The target is a DUF1398 domain-containing protein from Streptococcus.

Target sequence: MLNIIDIQKAHETFTGPDFPKLIQAFKEMGMVANTVSLEKGLVTYTDLVGDFVQQTGYQVHTLIALQADKEQAQADLKAHQSGQTTFPTFCEDMAKSGIAYWTIDLEAMTCTYYGQNDKAVMIENIQESNVIIKEKMICH

Starting nanobody, numbered sequentially along the chain: EVQLVESGGGLVQAGESLRLSCAASGSTFPLLILGWYRQPPGKQREGVAAIRNRGKATYAESVKGRFAISKANAKNTVYLQMNSLRPEDTAVYYCKVAGGQSLYWGQGTQVTVSS

Every structure and outcome here is a computed prediction, not a laboratory measurement.

Would arginine in place of the binder's Ile33, in CDR1, help or hurt the interaction? Hurt, the prediction says. Isoleucine rests against the target's Val32, Val49 and Gly50, whereas the variant cannot be placed reliably at all. A long, charged side chain probably suits this nonpolar patch poorly. The starting sequence remains the template, the best design so far.

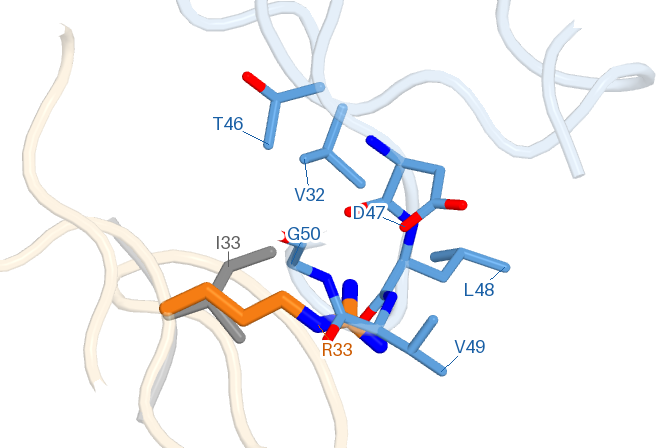
Arginine (orange) in place of Ile33 (gray), laid onto the template's pose near target residues Val32, Val49 and Gly50 (blue). Here and below, any dashes link polar atoms that lie close in one sampled model; the text counts only contacts that most of the models share.

Would a design with aspartate in place of Arg52, in CDR2, be preferred over the template? No, the template is predicted to bind better and is kept. Its arginine lies against the target's Val32 and Leu48 and forms a salt bridge with Glu107. The variant's pose is uncertain, but setting one negative charge beside another is a likely problem.

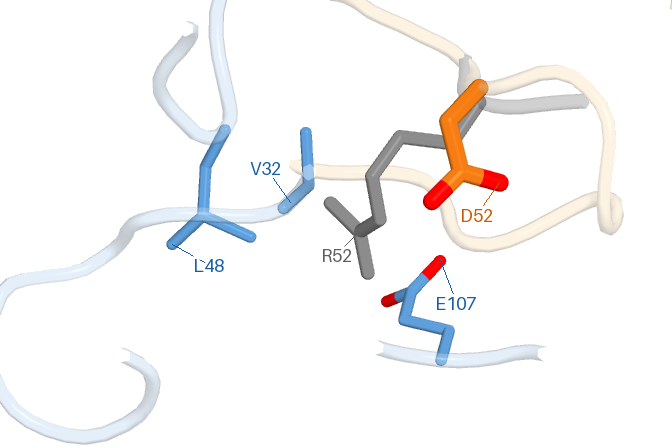
Aspartate in place of Arg52, laid onto the template's pose beside the target's Val32, Leu48 and Glu107.

With threonine in place of both Arg52 and Lys56 in CDR2, is binding tightened or loosened? Tightened greatly, by the look of the prediction. The arginine's salt bridge goes, but both threonines hydrogen-bond to the target's Glu107, which the lysine only grazed. Elsewhere, the binder's Thr28 now hydrogen-bonds to target Asp118, and its Thr58 meets target Val49. Short hydroxyl side chains may suit Glu107 better than long, flexible positive ones, though neither substitution can take the credit alone. This design becomes the template.

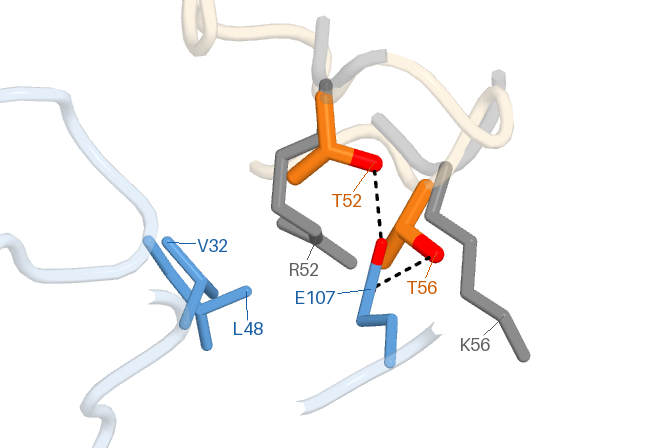
Threonines in place of Arg52 and Lys56, with the target's Val32, Leu48 and Glu107.

Is there any binding benefit from isoleucine in place of Thr58 in CDR2, with leucine in place of Gln101 and histidine in place of Ser102 in CDR3? None; the set is a large predicted liability. Position 58 shifts from the target's Val49 to Leu48. Leucine gives up glutamine's hydrogen bond to target Ser37 and its contact with Lys40, lying instead against Thr35, Ser37 and Tyr101. Histidine, like serine, hardly reaches the target. These contacts don't explain so large a drop, and the template stands.

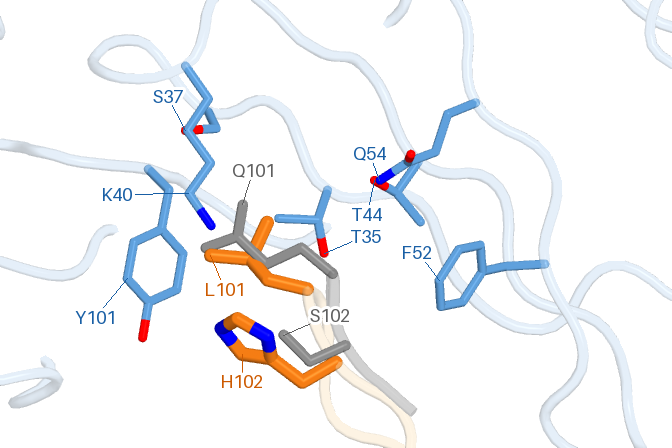
Leucine in place of Gln101 and histidine in place of Ser102, near the target's Thr35, Ser37, Lys40, Phe52 and Tyr101.

Are isoleucine in place of Thr28 and alanine in place of Phe29, both in CDR1, neutral for binding? Yes, about neutral in the prediction. Isoleucine loses threonine's hydrogen bond and contact with the target's Asp118, while alanine still touches that residue. Neither the hydroxyl nor the aromatic ring seems essential here. The template is unchanged.

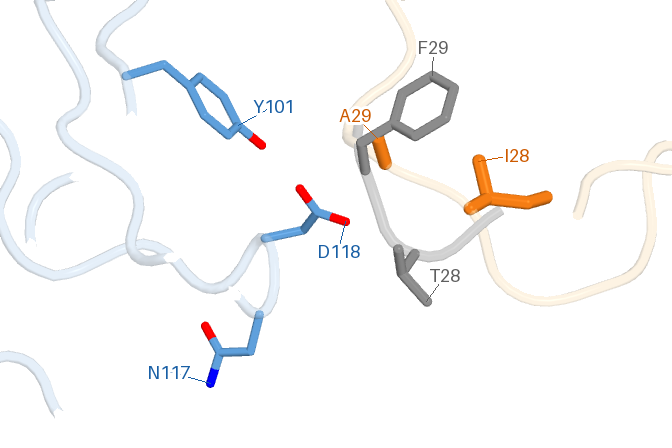
Isoleucine in place of Thr28 and alanine in place of Phe29, with the target's Asn117 and Asp118.

Would asparagine in place of Pro30, glycine in place of Arg54 and proline in place of Gly100, one in each CDR, help or hurt? Help, according to the prediction. Asparagine keeps proline's contact with the target's Tyr114 and adds a hydrogen bond to Tyr101. Glycine largely gives up arginine's contacts with target Glu107 and Ala108. The new proline trades a backbone hydrogen bond to target Thr35 for packing against Thr35 and Tyr101, and may also stiffen CDR3. Meanwhile, the binder's Thr28 and Phe29 leave target Asp118, with Phe29 moving to Lys119. The gain belongs to the three together, and all enter the template.

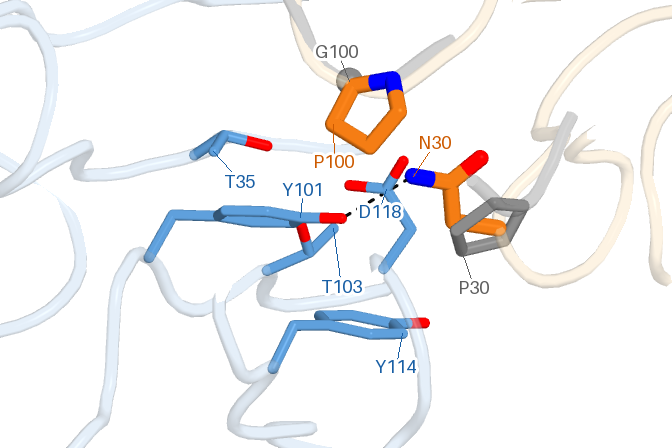
Proline in place of Gly100 and asparagine in place of Pro30, with the target's Thr35, Tyr101 and Tyr114.

Would tyrosine in place of Phe29, methionine in place of Ile33 and leucine in place of Gln101 be preferred over the template? No; neither design is predicted to bind better. Tyrosine adds the target's Asp118 to the existing Lys119 contact, and leucine adds Thr35 and Ser37 to Lys40. Methionine keeps target Val49 and Gly50 but loses Val32 and Leu48. Gains and losses may cancel, or each may simply be small. The template stays.

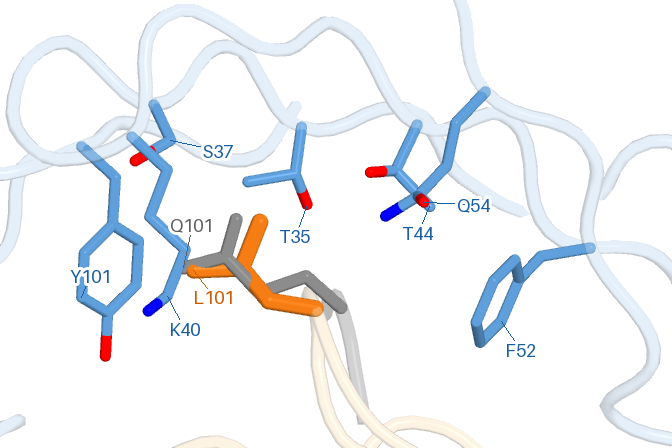
Leucine in place of Gln101, near the target's Thr35, Ser37 and Lys40.

With valine in place of Ile33, is binding tightened or loosened? Tightened, as modelled. One carbon smaller, valine keeps the target's Leu48, Val49 and Gly50 but no longer reaches Val32, and the binder's Thr52 gains a contact with target Leu48. Trimming the side chain may let the neighboring surfaces settle together more snugly. This substitution stands alone, so it earns the credit, and it joins the template.

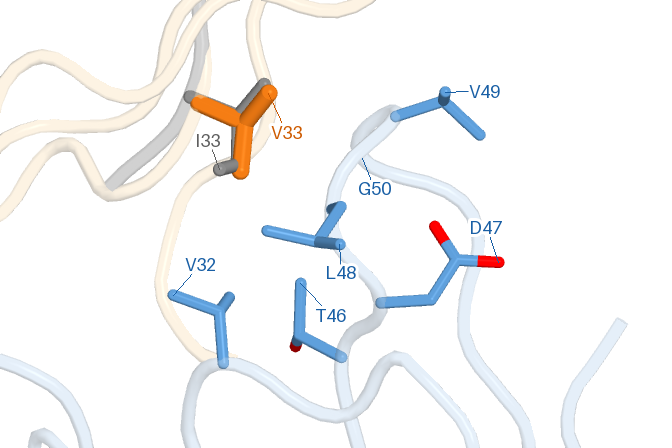
Valine in place of Ile33, with the target's Val32, Leu48, Val49 and Gly50.

Is there any benefit from isoleucine in place of Thr28 in CDR1, with lysine in place of Gly99 and leucine in place of Gln101 in CDR3? No predicted benefit, and no harm. Position 28 has no lasting contact either way. Lysine forms a salt bridge with the target's Asp118, where glycine held nothing, and leucine swaps the hydrogen bond to target Ser37 for packing on Ser37 and Tyr101. A new salt bridge need not improve a design, perhaps because water competes for both charges. The template is retained.

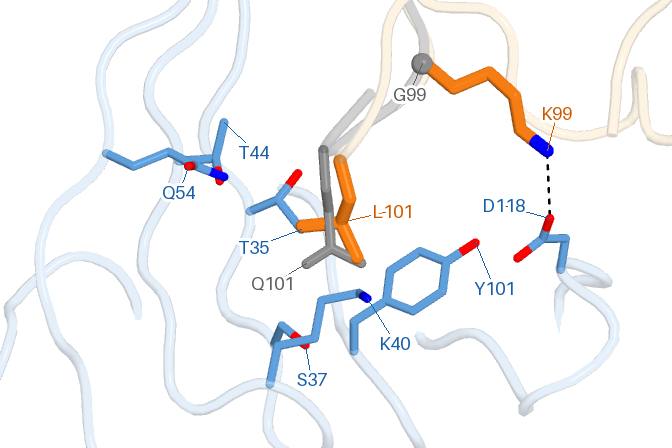
Leucine in place of Gln101 and lysine in place of Gly99, with the target's Thr35, Ser37, Tyr101 and Asp118.

Is it neutral to put tyrosine in place of Ser27, tryptophan in place of Val33 and tyrosine in place of Pro100? No, it is predicted to be severely detrimental. The original residues touch the target at Asp118, at Leu48 through Gly50, and at Thr35 and Tyr101, respectively. With three large rings in their place, no dependable pose emerges. Crowding is plausible, especially at position 33, where shrinking helped, but the blame cannot be divided. The template holds.

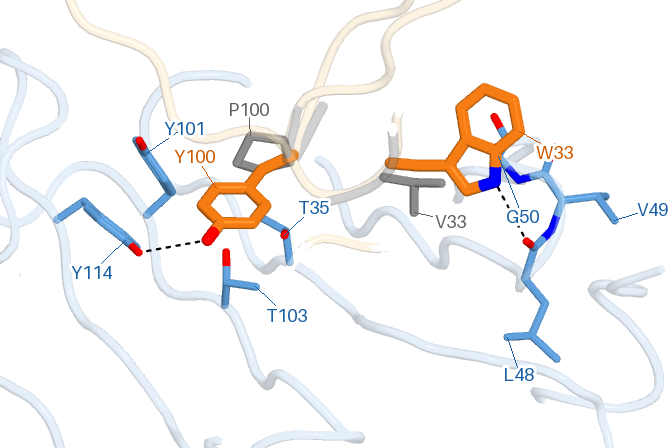
Tyrosine in place of Pro100 and tryptophan in place of Val33, with the target's Thr35, Leu48, Val49, Gly50 and Tyr101.

Would methionine in place of Phe29, with glutamine in place of both Asn30 and Thr56, help or hurt? Neither, really, in the prediction. Methionine moves from the target's Lys119 to Tyr114 and Asp118, forming a backbone hydrogen bond with the latter. Position 30 exchanges its hydrogen bond to target Tyr101 for a backbone one to Tyr114. Position 56 keeps target Leu48 but loses its bond to Glu107. CDR1 seems to have several comparable arrangements, and the bond from Thr56 looks dispensable in this setting. Nothing is carried forward.

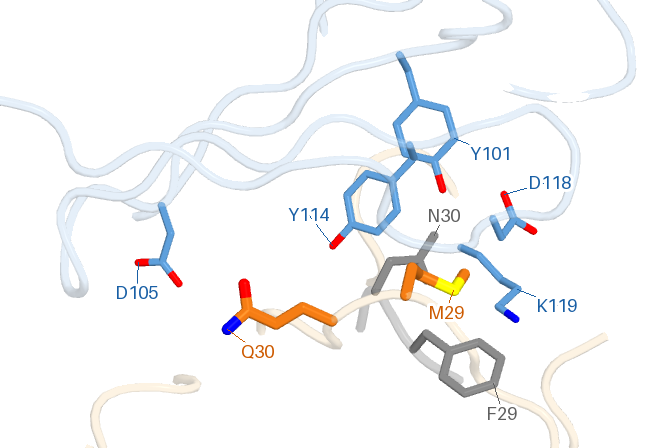
Methionine in place of Phe29 and glutamine in place of Asn30, with the target's Tyr101, Tyr114, Asp118 and Lys119.

Would leucine in place of Gln101, on its own, be preferred over the template? No; their predicted binding is about equal, so glutamine stays. Leucine keeps the contact with the target's Thr35 and leans on Ser37 instead of hydrogen-bonding to it. Either chemistry appears acceptable. This suggests that the earlier large drop involved the substitutions at 58 or 102, although the template has changed since then.

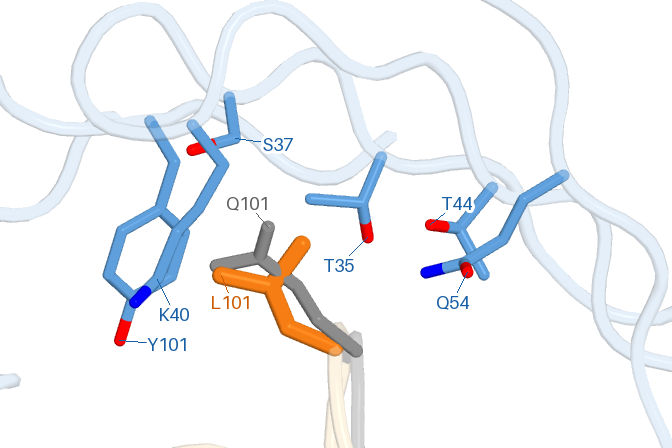
Leucine in place of Gln101, beside the target's Thr35 and Ser37.

With histidine in place of Thr56 in CDR2, and asparagine in place of both Lys96 and Pro100 in CDR3, is binding tightened or loosened? Loosened sharply, the prediction indicates. Histidine loses the hydrogen bond to the target's Glu107, and position 96 loses its salt bridge to Asp51, leaving it without a stable partner. Asparagine at 100 gains hydrogen bonds to target Thr35 and Thr103, yet the design still suffers. Since losing the bond at 56 was tolerated before, the missing lysine and proline are the likelier causes, though neither is tested alone. The template keeps all three residues.

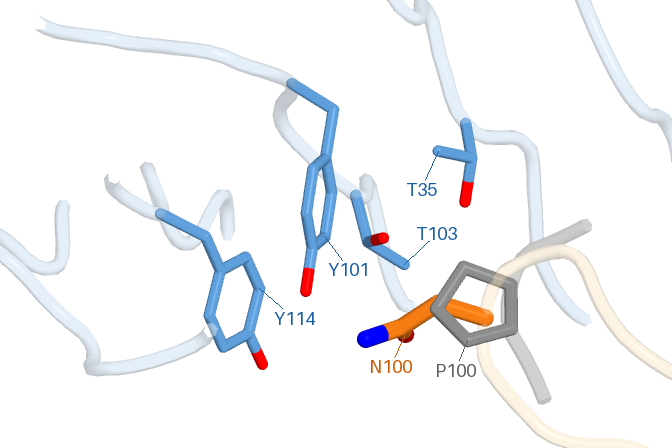
Asparagine in place of Pro100, with the target's Thr35, Tyr101 and Thr103.

Is there any benefit from isoleucine in place of both Thr28 in CDR1 and Leu103 in CDR3? The prediction shows neither benefit nor harm. Position 28 still has no regular partner, and isoleucine at 103 lies against the target's Phe52 just as leucine does. That ring seems to accept either nonpolar shape. The template is unaltered.

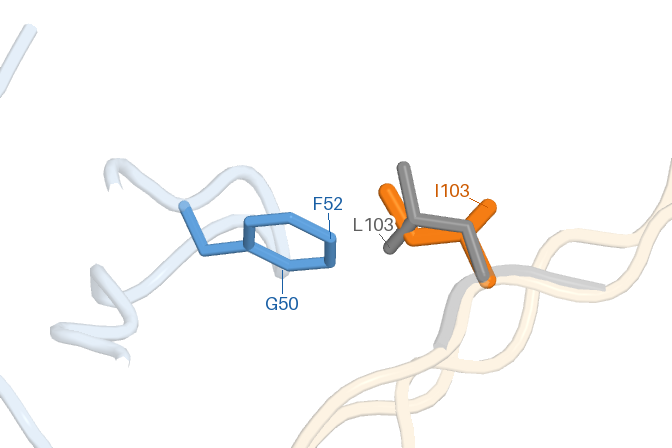
Isoleucine in place of Leu103, near the target's Gly50 and Phe52.

Is isoleucine in place of Thr52 a neutral change? No, it is detrimental to predicted binding. Isoleucine preserves the packing against the target's Val32, Leu48 and Glu107 but cannot hydrogen-bond to Glu107, and the binder's Val33 loses touch with target Leu48. Threonine probably fits because it is compact and offers both a methyl group for the nonpolar residues and a hydroxyl for the carboxylate. It stays in the template.

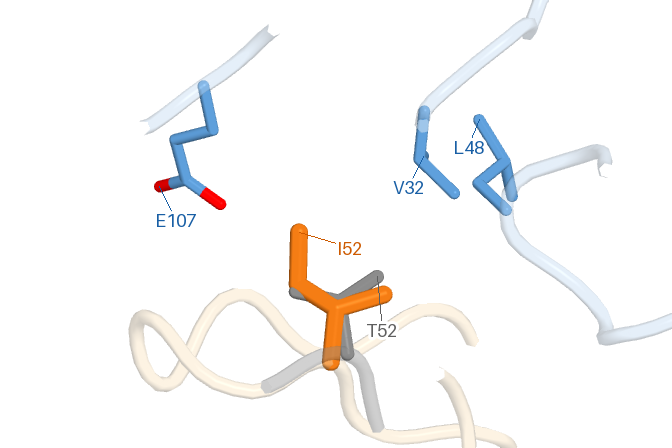
Isoleucine in place of Thr52, with the target's Val32, Leu48 and Glu107.

Would lysine in place of Asn53, in CDR2, help or hurt? Neither, as far as the prediction can tell. Both side chains only brush the target's Asp105, so the added positive charge yields no salt bridge. Asparagine remains.

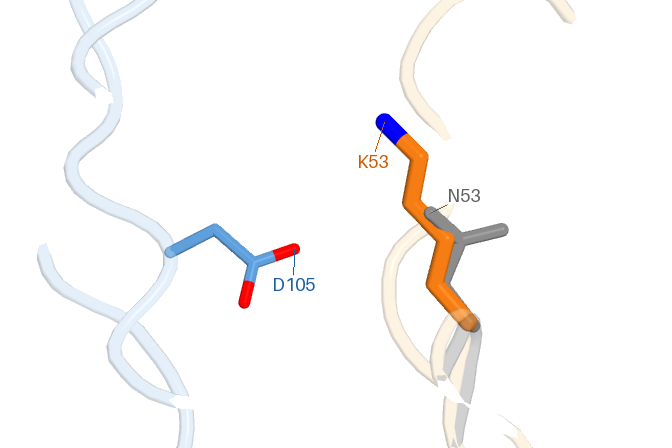
Lysine in place of Asn53, near the target's Asp105.

The best design overall is the template with Asn30, Val33, Thr52, Gly54, Thr56 and Pro100. It is predicted to bind far better than the starting nanobody, and its interface is modelled with confidence.

Final sequence: EVQLVESGGGLVQAGESLRLSCAASGSTFNLLVLGWYRQPPGKQREGVAAITNGGTATYAESVKGRFAISKANAKNTVYLQMNSLRPEDTAVYYCKVAGPQSLYWGQGTQVTVSS

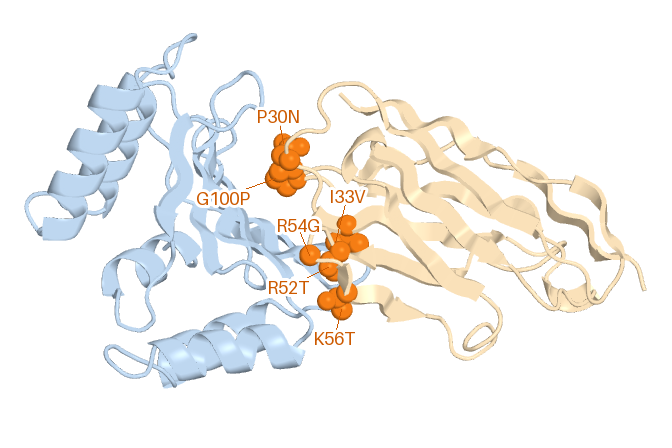
The final complex, with the target pale blue, the binder pale orange and side chains that differ from the start as orange spheres.

Against this target, the predictions favor a compact nonpolar residue at binder position 33, ideally valine, facing the target's Leu48, Val49 and Gly50. They also favor threonine at 52, where it can touch target Val32 and Leu48 while hydrogen-bonding to Glu107. These are the best-supported preferences, since single substitutions test both.

With less certainty, they favor keeping the binder's Lys96 paired with target Asp51, and its Pro100 against target Thr35 and Tyr101. The binder's Thr56, Asn30 and Gly54 arrived in successful combinations, though the first two appear replaceable. Leucine or isoleucine at 103 serves for the target's Phe52, and binder positions 28, 29, 53 and 101 look forgiving.

The predictions disfavor arginine at 33, aspartate or isoleucine at 52, and large aromatic rings introduced together at 27, 33 and 100. Overall, they favor small, well-fitted side chains beside the target's Leu48, Val49 and Glu107 over extra bulk or charge.